# Fitting a nanobody to a charged helix and a neighbouring strand

How does one binder satisfy a helix that mixes positive, negative and greasy side chains, along with a strand that offers backbone hydrogen bonds and an arginine? Polar groups that give up water need new partners, while hydrocarbon needs a close fit. This is the problem posed by our site on an HTH deoR-type domain-containing protein from Bacillota.

Target sequence: MRLLDLIFYLLKCSSKVTIKELAKTFNVSTKTIQRDLDKLSILGIPIIIYRGKDGGVEIDKNYIIAKQVLKQSDYCALITSLYIGEHLSESIHEASLIDKFRLMDPNKCSDIINHLQKRLIIDLPYPNFDLESELCQIINQALDNRAFIKLKINHEMIEVLPISYVLKPEGLCLYCYTGEYLLIQLAHICEANLSSKICTDIIIDYNDNKEKIKFI

Starting nanobody: QVQLVESGGGLVQAGGSLKVSCAASGRAVSELNIAWFRQAPGKEREFVSGIKTSGLLEYADSVKGRFTISRDNTKNTVSLQMDSLKPEDTAVYYCAAVADYVDGLYPAEDFKYWGQGTQVTVSS

A model of the two together, with the target as the first chain:
Amino acid sequence: MRLLDLIFYLLKCSSKVTIKELAKTFNVSTKTIQRDLDKLSILGIPIIIYRGKDGGVEIDKNYIIAKQVLKQSDYCALITSLYIGEHLSESIHEASLIDKFRLMDPNKCSDIINHLQKRLIIDLPYPNFDLESELCQIINQALDNRAFIKLKINHEMIEVLPISYVLKPEGLCLYCYTGEYLLIQLAHICEANLSSKICTDIIIDYNDNKEKIKFI
Amino acid sequence: QVQLVESGGGLVQAGGSLKVSCAASGRAVSELNIAWFRQAPGKEREFVSGIKTSGLLEYADSVKGRFTISRDNTKNTVSLQMDSLKPEDTAVYYCAAVADYVDGLYPAEDFKYWGQGTQVTVSS
């Protein structure tokens, strides 16, 4: 944990910071900081130390953590994916991962984001989906345990085996089995409760069955 | 049994650039802590730049932004690119090496292996 915190601290600094300041900040000895800097360098973090009256420690300002593995087009794809994801998922939006890319490579990341925002407008009619909602937490327990679930839809109760989530243009759906295969829009589900019923039938995956599913 | 041979010194106008190289034999440069020192006439030898086995880079504050140290494991060399040269950079530049780890970079006395030196002269 200290090594990761040290990286982010050095990346945030606008100027060099002394080893004594780092030792005080992290409540360790100066020798510990020096060993930490060697460990970071072994890991490929470009640490630079300046000797002298105005000396200090910095990370090369052009450093991107994945720089040695990823090329420029990979970063563009990652940022585009995050931009789309922020408009689809509140949890991705709240993680602020694009802001972290700005911090680590602000000029390059900022230019890519600005270009993308002007060229690609995301205007989706559906509310954000959230796989961590109260409803999804119950469904996730059933998926994990291969257990049936009782769903309330339009004042009716049905008992189904949930198999997978399916994201469609209509929104997030649940692929289910109850002697037949159903595709249920999550927006139509009012309540969900776990059942003790266990399925003994052979289950067909969505991708092998998608042309003959009853969509509710 | 490490031998170090410097090359690339010479005469250059102020504001110019020069690259000095240190070829090592007997051991891989990746196993050595290697540093450049320089000595001007009438002055004590001073640290210029170093690269540790860990890859950690160090520079004297006086050369910040002007000098860049690099290591080439394929050629078994360590090089110092010197840009924006000033007359006060005039000195004999020495490559030095030590295999043992010690915290931080050491004074000149801690380096076991030394090259013969290469003259760098920067004219006004």
């Amino acid at each position: 944990m200290r090594l990761l915190d040290l990286i982010f601290y050095l990346l945030k600094c606008s100027s060099k910071v002394t080893i004594k300041e780092l030792a005080k900040t992290f409540n360790v000895s100066t020798k510990t900081i020096q060993r930490d800097l060697d460990k970071l360098s072994i890991l490929g973090i470009p640490i630079i130390i300046y000797r002298g009256k105005d000396g200090g420690v910095e990370i090369d300002k052009n450093y991107i953590i994945a720089k040695q593995v990823l090329k420029q087009s990979d970063y563009c794809a990652l940022i585009t994916s995050l931009y789309i994801g922020e408009h689809l998922s509140e949890s991705i939006h709240e993680a602020s991962l694009i802001d972290k890319f700005r911090l680590m490579d602000p000029n390059k990341c900022s230019d890519i984001i600005n270009h993308l925002q002007k060229r690609l407008i995301i205007d989706l009619p559906y509310p954000n989906f959230d796989l961590e909602s109260e409803l999804c937490q119950i469904i996730n327990q059933a998926l994990d345990n291969r257990a049936f679930i009782k769903l309330k839809i339009n004042h009716e109760m049905i008992e189904v085996l949930p198999i997978s989530y399916v994201l469609k243009p209509e929104g997030l759906c649940l692929y289910c089995y109850t002697g037949e295969y159903l595709l249920i829009q999550l927006a139509h589900i009012c309540e969900a409760n776990l059942s003790s019923k266990i399925c003994t039938d052979i289950i067909i995956d969505y991708n092998d069955n998608k042309e003959k599913i009853k969509f509710i | 049994q490490v031998q170090l041979v410097e090359s690339g010194g010479g005469l250059v106008q102020a504001g110019g650039s020069l690259k000095v190289s240190c070829a090592a034999s007997g051991r891989a440069v990746s196993e050595l802590n290697i540093a450049w020192f320089r000595q001007a006439p009438g002055k004590e030898r001073e640290f210029v730049s170093g690269i540790k086995t860990s890859g950690l880079l160090e520079y004297a504050d006086s050369v910040k932004g002007r000098f860049t140290i690099s290591r080439d494991n394929t050629k078994n060399t360590v090089s110092l690119q010197m840009d924006s040269l000033k007359p006060e950079d005039t000195a004999v530049y020495y490559c030095a090496a030590v295999a043992d780890y010690v915290d931080g970079l050491y004074p000149a006395e801690d380096f076991k292996y030394w090259g013969q030196g290469t003259q760098v002269t920067v004219s006004s």

Every structure and binding effect here is a computational prediction, not a measurement. Numbering is sequential along each chain, not by an antibody scheme.

At the start, the binder's CDR2 loop pairs with the target strand from Ile47 to Arg51 and reaches Asp38 on the helix. CDR3 touches the target's Lys31, Asp38 and Arg51. Mutations are always in the binder, and each design is compared with the template, the best design so far.

## Design 1

Q: Would p.Lys52Ile + p.Ser54Ala + p.Leu57Ile help or hurt the predicted interaction?

A: Hurt, badly, and no reliable pose emerges. In the template, Lys52 forms a salt bridge with the target's Asp38, Ser54 hydrogen-bonds to it, and Leu57 pairs with the strand. Removing two polar partners from one carboxylate is plausibly costly, though the three mutations cannot be separated.

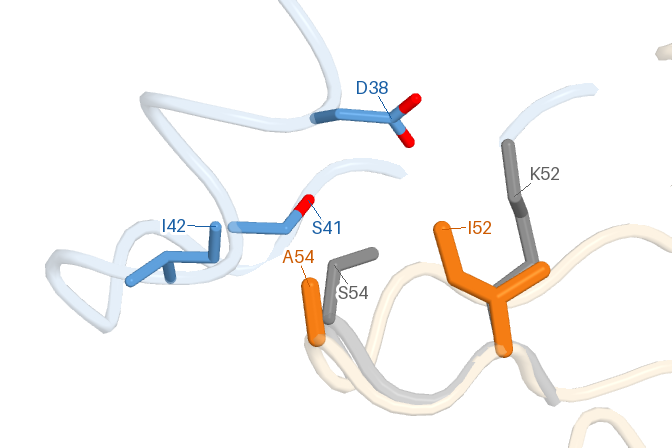
Binder p.Ser54Ala and p.Lys52Ile, overlaid on the template's pose near Asp38, Ser41 and Ile42, with old side chains gray, new ones orange and target residues blue. Dashes in these pictures mark polar contacts in a single prediction; the text goes by what most predictions agree on, which may be fewer bonds.

## Design 2

Q: Is p.Ser54Asn + p.Leu57Met + p.Glu58Ile predicted to bind more strongly than the template?

A: No, more weakly. Asn54 keeps the hydrogen bond to the target's Asp38 but loses serine's backbone bond to Ile42. Met57 preserves leucine's contacts. Ile58 merely rests against the target's Arg51, where glutamate makes a salt bridge. Either lost polar contact could matter.

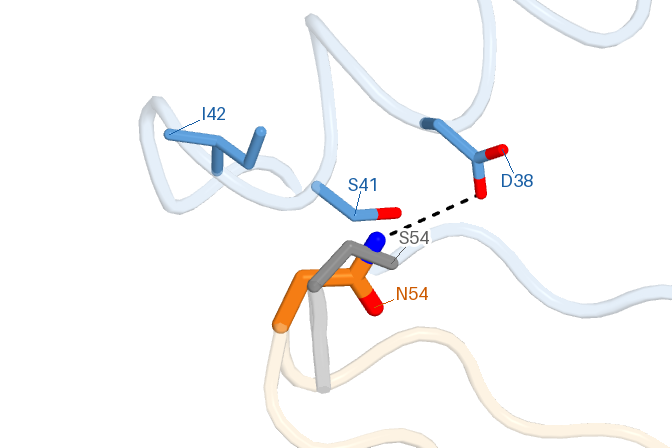
Binder p.Ser54Asn beside target Asp38, Ser41 and Ile42.

## Design 3

Q: Does p.Ser54Thr + p.Leu56Tyr + p.Tyr106Phe render the binder less effective in the model?

A: Yes, far less, with no dependable placement. The template's Leu56 nestles among the target's Leu37, Asp38, Ile47 and Ile49, where tyrosine may be too bulky. Threonine adds a branch beside the helix, while Tyr106 only grazes the target's Arg51 to begin with.

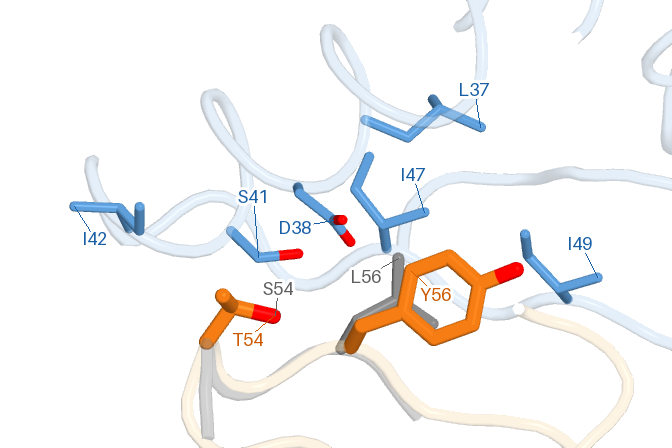
Binder p.Leu56Tyr and p.Ser54Thr near target Leu37, Asp38, Ile42, Ile47 and Ile49.

## Design 4

Q: What happens to predicted affinity when p.Ser54Asp + p.Asp103Ser is introduced?

A: It falls steeply, and the pose is uncertain. Aspartate at 54 replaces a hydrogen-bond donor to the target's Asp38 with a like charge, probably a repulsive pairing. Ser103 also cannot make the salt bridge that Asp103 forms with the target's Lys31.

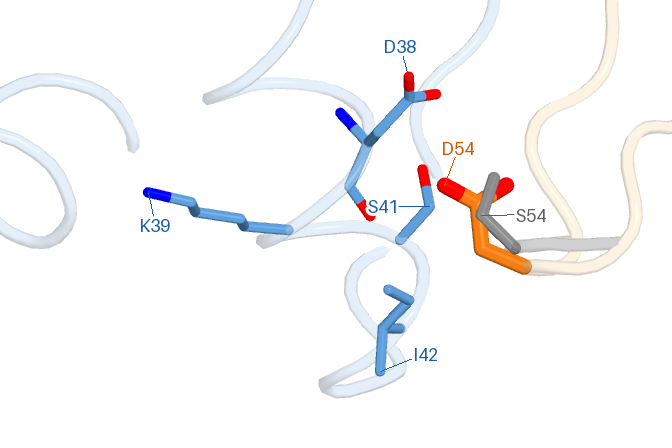
Binder p.Ser54Asp, overlaid on the template's pose near target Asp38, Lys39, Ser41 and Ile42.

## Design 5

Q: Is p.Leu56Tyr + p.Tyr59Gln likely to harm binding?

A: Yes, severe harm is predicted, and no trustworthy complex forms. Tyrosine again may crowd the leucine's niche. Glutamine also offers less nonpolar surface than Tyr59, which lies against the target's Ile48 and Tyr50.

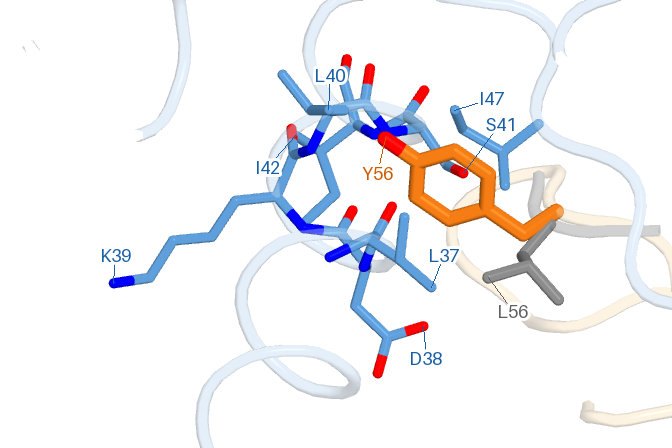
Binder p.Leu56Tyr, overlaid on the template's pose near target Leu37, Asp38, Ser41 and Ile47.

## Design 6

Q: How does p.Ser54Asp + p.Tyr106Asp alter the modelled interaction?

A: It is greatly diminished, with no convincing pose. Aspartate at 106 could suit the target's nearby Arg51. Suspicion therefore falls on the charge placed beside the target's Asp38, shared with design 4, though neither design isolates it.

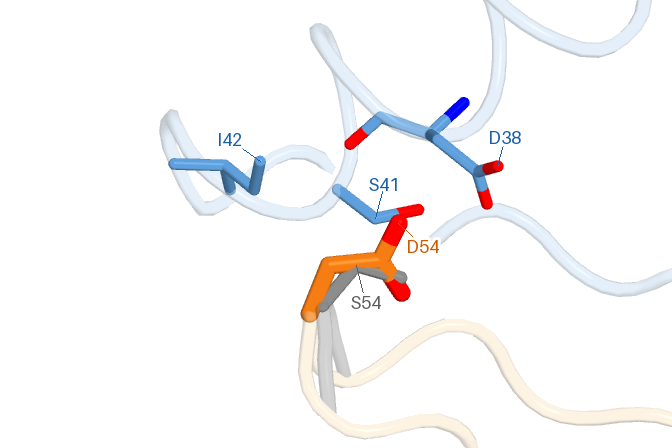
Binder p.Ser54Asp, overlaid on the template's pose near target Asp38, Ser41 and Ile42.

## Design 7

Q: Would p.Leu56Phe + p.Asp103Asn help or hurt predicted binding?

A: Hurt, greatly, and the binder finds no settled position. Phenylalanine is nonpolar like leucine, so shape may be the difficulty at 56. However, Asn103 simultaneously removes the charge that pairs with the target's Lys31.

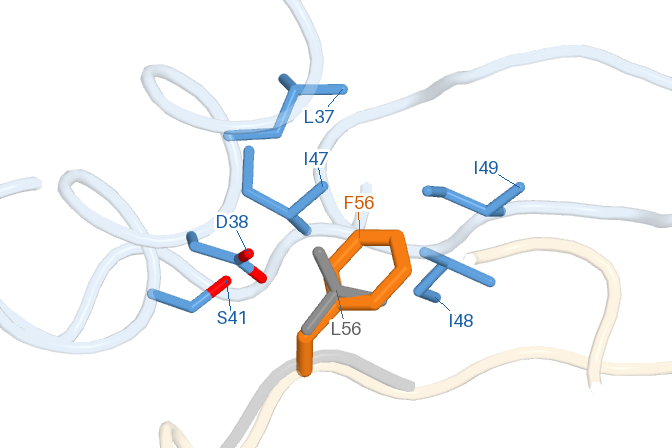
Binder p.Leu56Phe, overlaid on the template's pose near target Leu37, Asp38, Ile47 and Ile49.

## Design 8

Q: Is p.Leu105Ala expected to bind more strongly than the template?

A: No, more weakly. Leucine's packing against the target's Arg51 gives way to a backbone hydrogen bond, and the binder's Tyr101 loses its hydrogen bond to Asp38. This single mutation may thus unsettle other parts of CDR3.

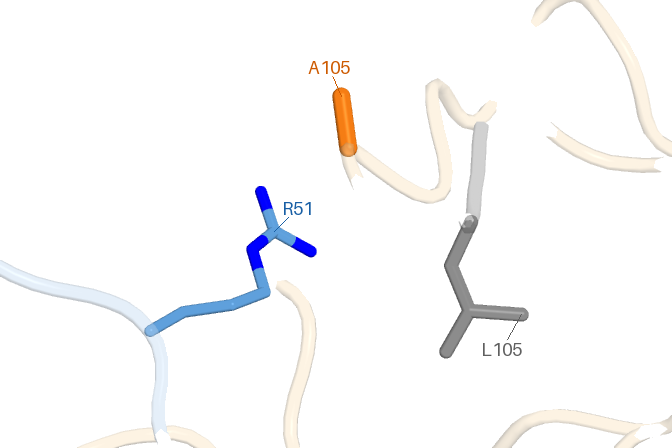
Binder p.Leu105Ala beside target Arg51, with the template overlaid on the new pose.

## Design 9

Q: Does p.Ala28Thr + p.Tyr59Ile make the binder less effective in the model?

A: No, more effective, and this becomes the template. Position 28 in CDR1 has no lasting target contact either way. Ile59 retains tyrosine's packing on the target's Ile48 and Tyr50 and its backbone bonds to Ile49 and Arg51. The binder's Leu57 and Leu105 actually lose packing, so the contacts do not explain the gain.

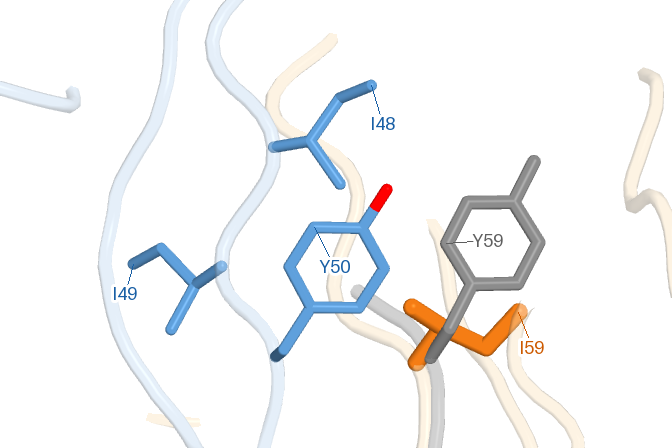
Binder p.Tyr59Ile beside target Ile48, Ile49 and Tyr50.

## Design 10

Q: What happens to computed affinity with p.Ala99Pro?

A: It holds about steady, so the template keeps alanine. Neither residue makes a persistent target contact, and this part of CDR3 apparently tolerates proline's restricted backbone.

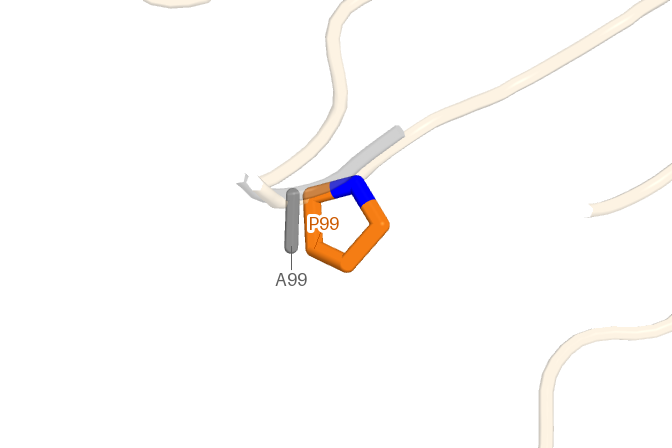
Binder p.Ala99Pro, with no target residue near enough to draw.

## Design 11

Q: Is p.Asp103Tyr + p.Tyr106Asp + p.Lys112Asp likely to harm binding?

A: No, a benefit is predicted, and all three enter the template. Asp103, by now only brushing the target, becomes a tyrosine that packs along Lys31, Gln34 and Arg35 and hydrogen-bonds to Arg35. A ring suits the hydrocarbon stems of these long side chains. Asp106 keeps tyrosine's packing on the target's Arg51 and adds a salt bridge, while position 112 makes no steady contact. Both new interactions may contribute.

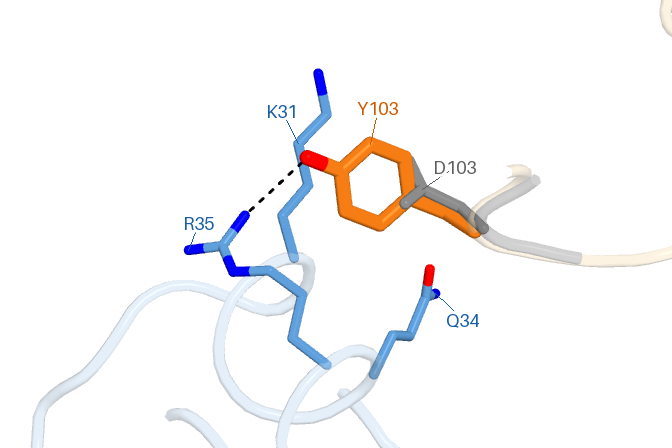
Binder p.Asp103Tyr beside target Lys31, Gln34 and Arg35.

## Design 12

Q: How does p.Leu57Met + p.Tyr101Gln + p.Tyr103Ala alter the predicted interaction?

A: It is sharply diminished, leaving no credible pose. Two rings covering the target helix disappear, including Tyr101, which packs on Arg35 and Asp38 and hydrogen-bonds to Asp38. Methionine preserves the strand pairing in design 2, making the lost tyrosines the likelier cause.

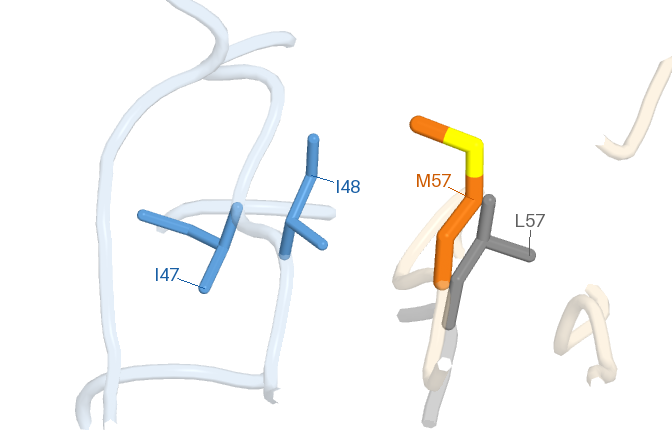
Binder p.Leu57Met beside target Ile47 and Ile48.

## Design 13

Q: Would p.Ile59Tyr help or hurt modelled binding?

A: Help, so the restored tyrosine joins the template. Its own contacts match isoleucine's. Nearby, the binder's Asp61 gains packing on the target's Arg51 and Gly52 and a hydrogen bond to the Lys53 backbone, while losing a salt bridge to Lys16. The ring may seat this stretch better. The result also cautions against crediting isoleucine for design 9.

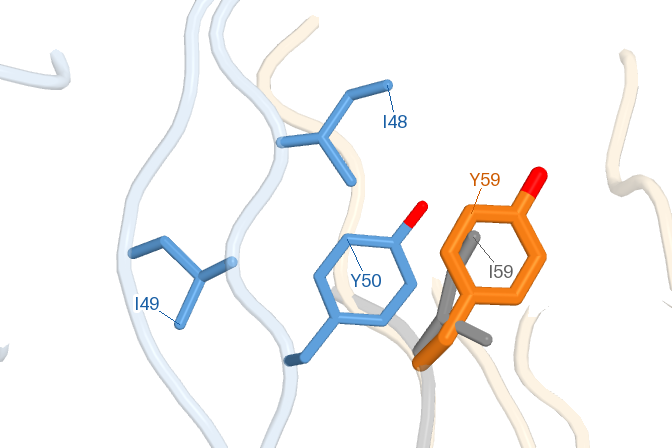
Binder p.Ile59Tyr beside target Ile48, Ile49 and Tyr50.

## Design 14

Q: Is p.Lys52Ser + p.Leu56Pro predicted to bind more strongly than the template?

A: No, far more weakly, and its placement is unresolved. Serine cannot replace lysine's salt bridge to the target's Asp38. Proline probably fills the niche at Leu37, Ile47 and Ile49 poorly and may distort the adjoining strand.

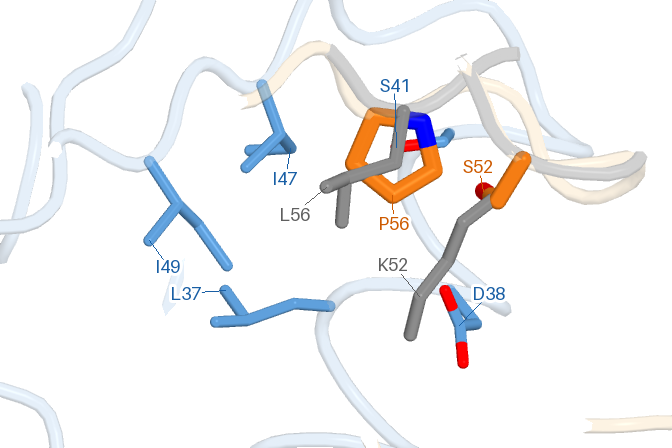
Binder p.Leu56Pro and p.Lys52Ser, overlaid on the template's pose near target Leu37, Asp38, Ile47 and Ile49.

## Design 15

Q: Does p.Ser54Ile + p.Tyr101Asp + p.Tyr103Lys render the binder less effective in the model?

A: Yes, drastically, and no clear pose results. The target's Asp38 loses two hydroxyl partners and would face another carboxylate. Lys103 would bring positive charge toward the target's Lys31 and Arg35. Any of these could be responsible.

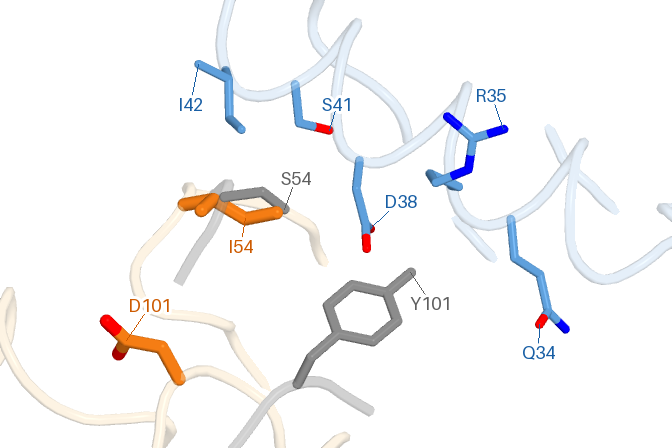
Binder p.Ser54Ile and p.Tyr101Asp near target Gln34, Arg35, Asp38 and Ile42.

## Design 16

Q: What happens to predicted affinity with p.Tyr101Lys?

A: It falls sharply. Tyrosine both packs on and hydrogen-bonds to the target's Asp38, whereas lysine holds no steady contact despite its complementary charge. The binder's Lys52 and Tyr103 also lose packing on Asp38 and Lys31, respectively. This lone mutation suggests that the ring positions its donor in a way a flexible chain cannot.

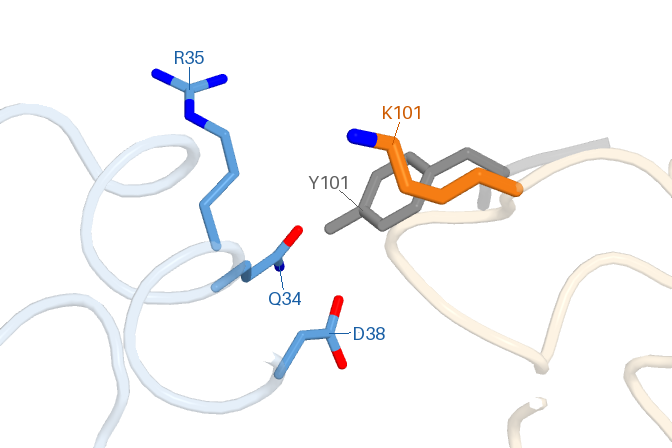
Binder p.Tyr101Lys near target Gln34, Arg35 and Asp38.

## Design 17

Q: Is p.Leu57Ile + p.Gly104Trp + p.Asp106Lys likely to harm binding?

A: Yes, the predicted harm is large. Ile57 keeps the strand pairing but loses packing on the target's Ile48. Trp104 gains packing on Lys31 and Gln34, which glycine lacks. Lys106 leaves the target's Arg51, perhaps through charge repulsion, and the binder's Phe47 and Asp61 stop packing on that arginine too.

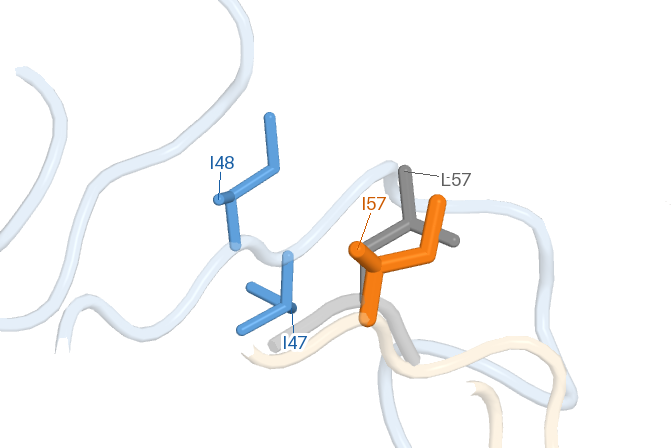
Binder p.Leu57Ile beside target Ile47 and Ile48.

## Design 18

Q: How does p.Leu105Tyr + p.Asp106Asn alter the computed interaction?

A: It is greatly diminished. Tyr105 packs on the target's Arg51, which leucine only skims, but Asn106 nearly loses the contact that aspartate holds. The binder's Asp61 also stops packing there. Its Leu56 and Tyr103 gain contact with Asp38, yet Lys52 loses both its packing and its salt bridge, suggesting an unfavorable shift across the interface.

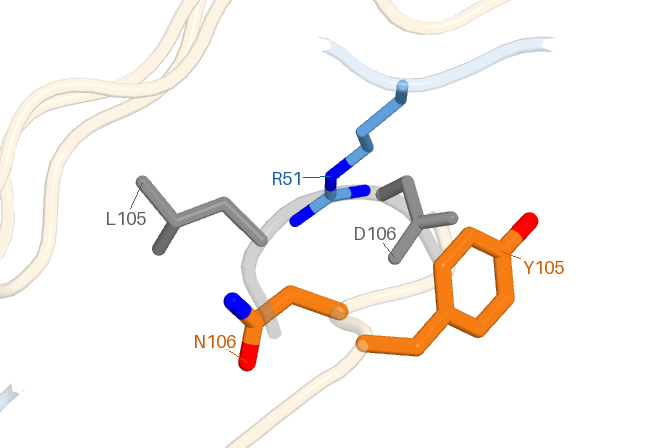
Binder p.Leu105Tyr and p.Asp106Asn beside target Arg51, with the template overlaid on the new pose.

## What this target wants

The best overall is design 13, which carries p.Ala28Thr + p.Asp103Tyr + p.Tyr106Asp + p.Lys112Asp. It is predicted to bind far better than the start, with a confidently modelled interface.

Final nanobody: QVQLVESGGGLVQAGGSLKVSCAASGRTVSELNIAWFRQAPGKEREFVSGIKTSGLLEYADSVKGRFTISRDNTKNTVSLQMDSLKPEDTAVYYCAAVADYVYGLDPAEDFDYWGQGTQVTVSS

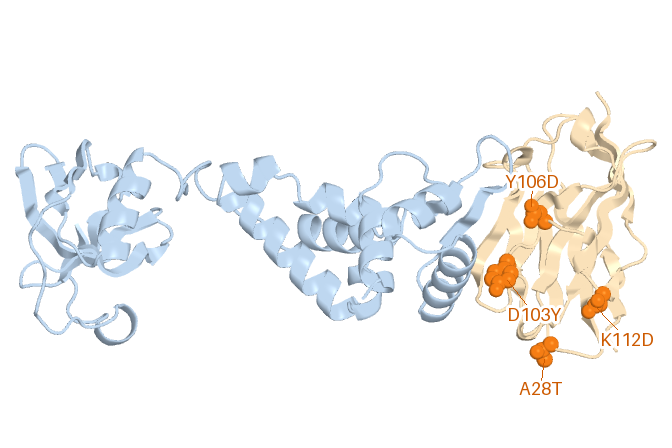
The final complex, with the target pale blue, the binder pale orange and side chains that differ from the start as orange spheres.

On the helix, the predictions favor surrounding the target's Asp38 with a positive charge at binder position 52, a small hydroxyl at 54 and tyrosine at 101. A second tyrosine at 103 covers the target's Lys31, Gln34 and Arg35.

Along the strand, they favor backbone pairing through the binder's Leu57 and Tyr59, with Leu56 tucked against the target's Leu37, Ile47 and Ile49. The target's Arg51 suits acidic neighbours. In the final model, Glu58 supplies the salt bridge, while Asp61, Asp106 and Phe47 pack against it.

The predictions argue against acids facing Asp38, aromatics or proline at 56, lysine at 101 or 106, and trimming Leu105 to alanine. Only the warnings at 101 and 105 rest on single mutations; the others are inferred from combinations.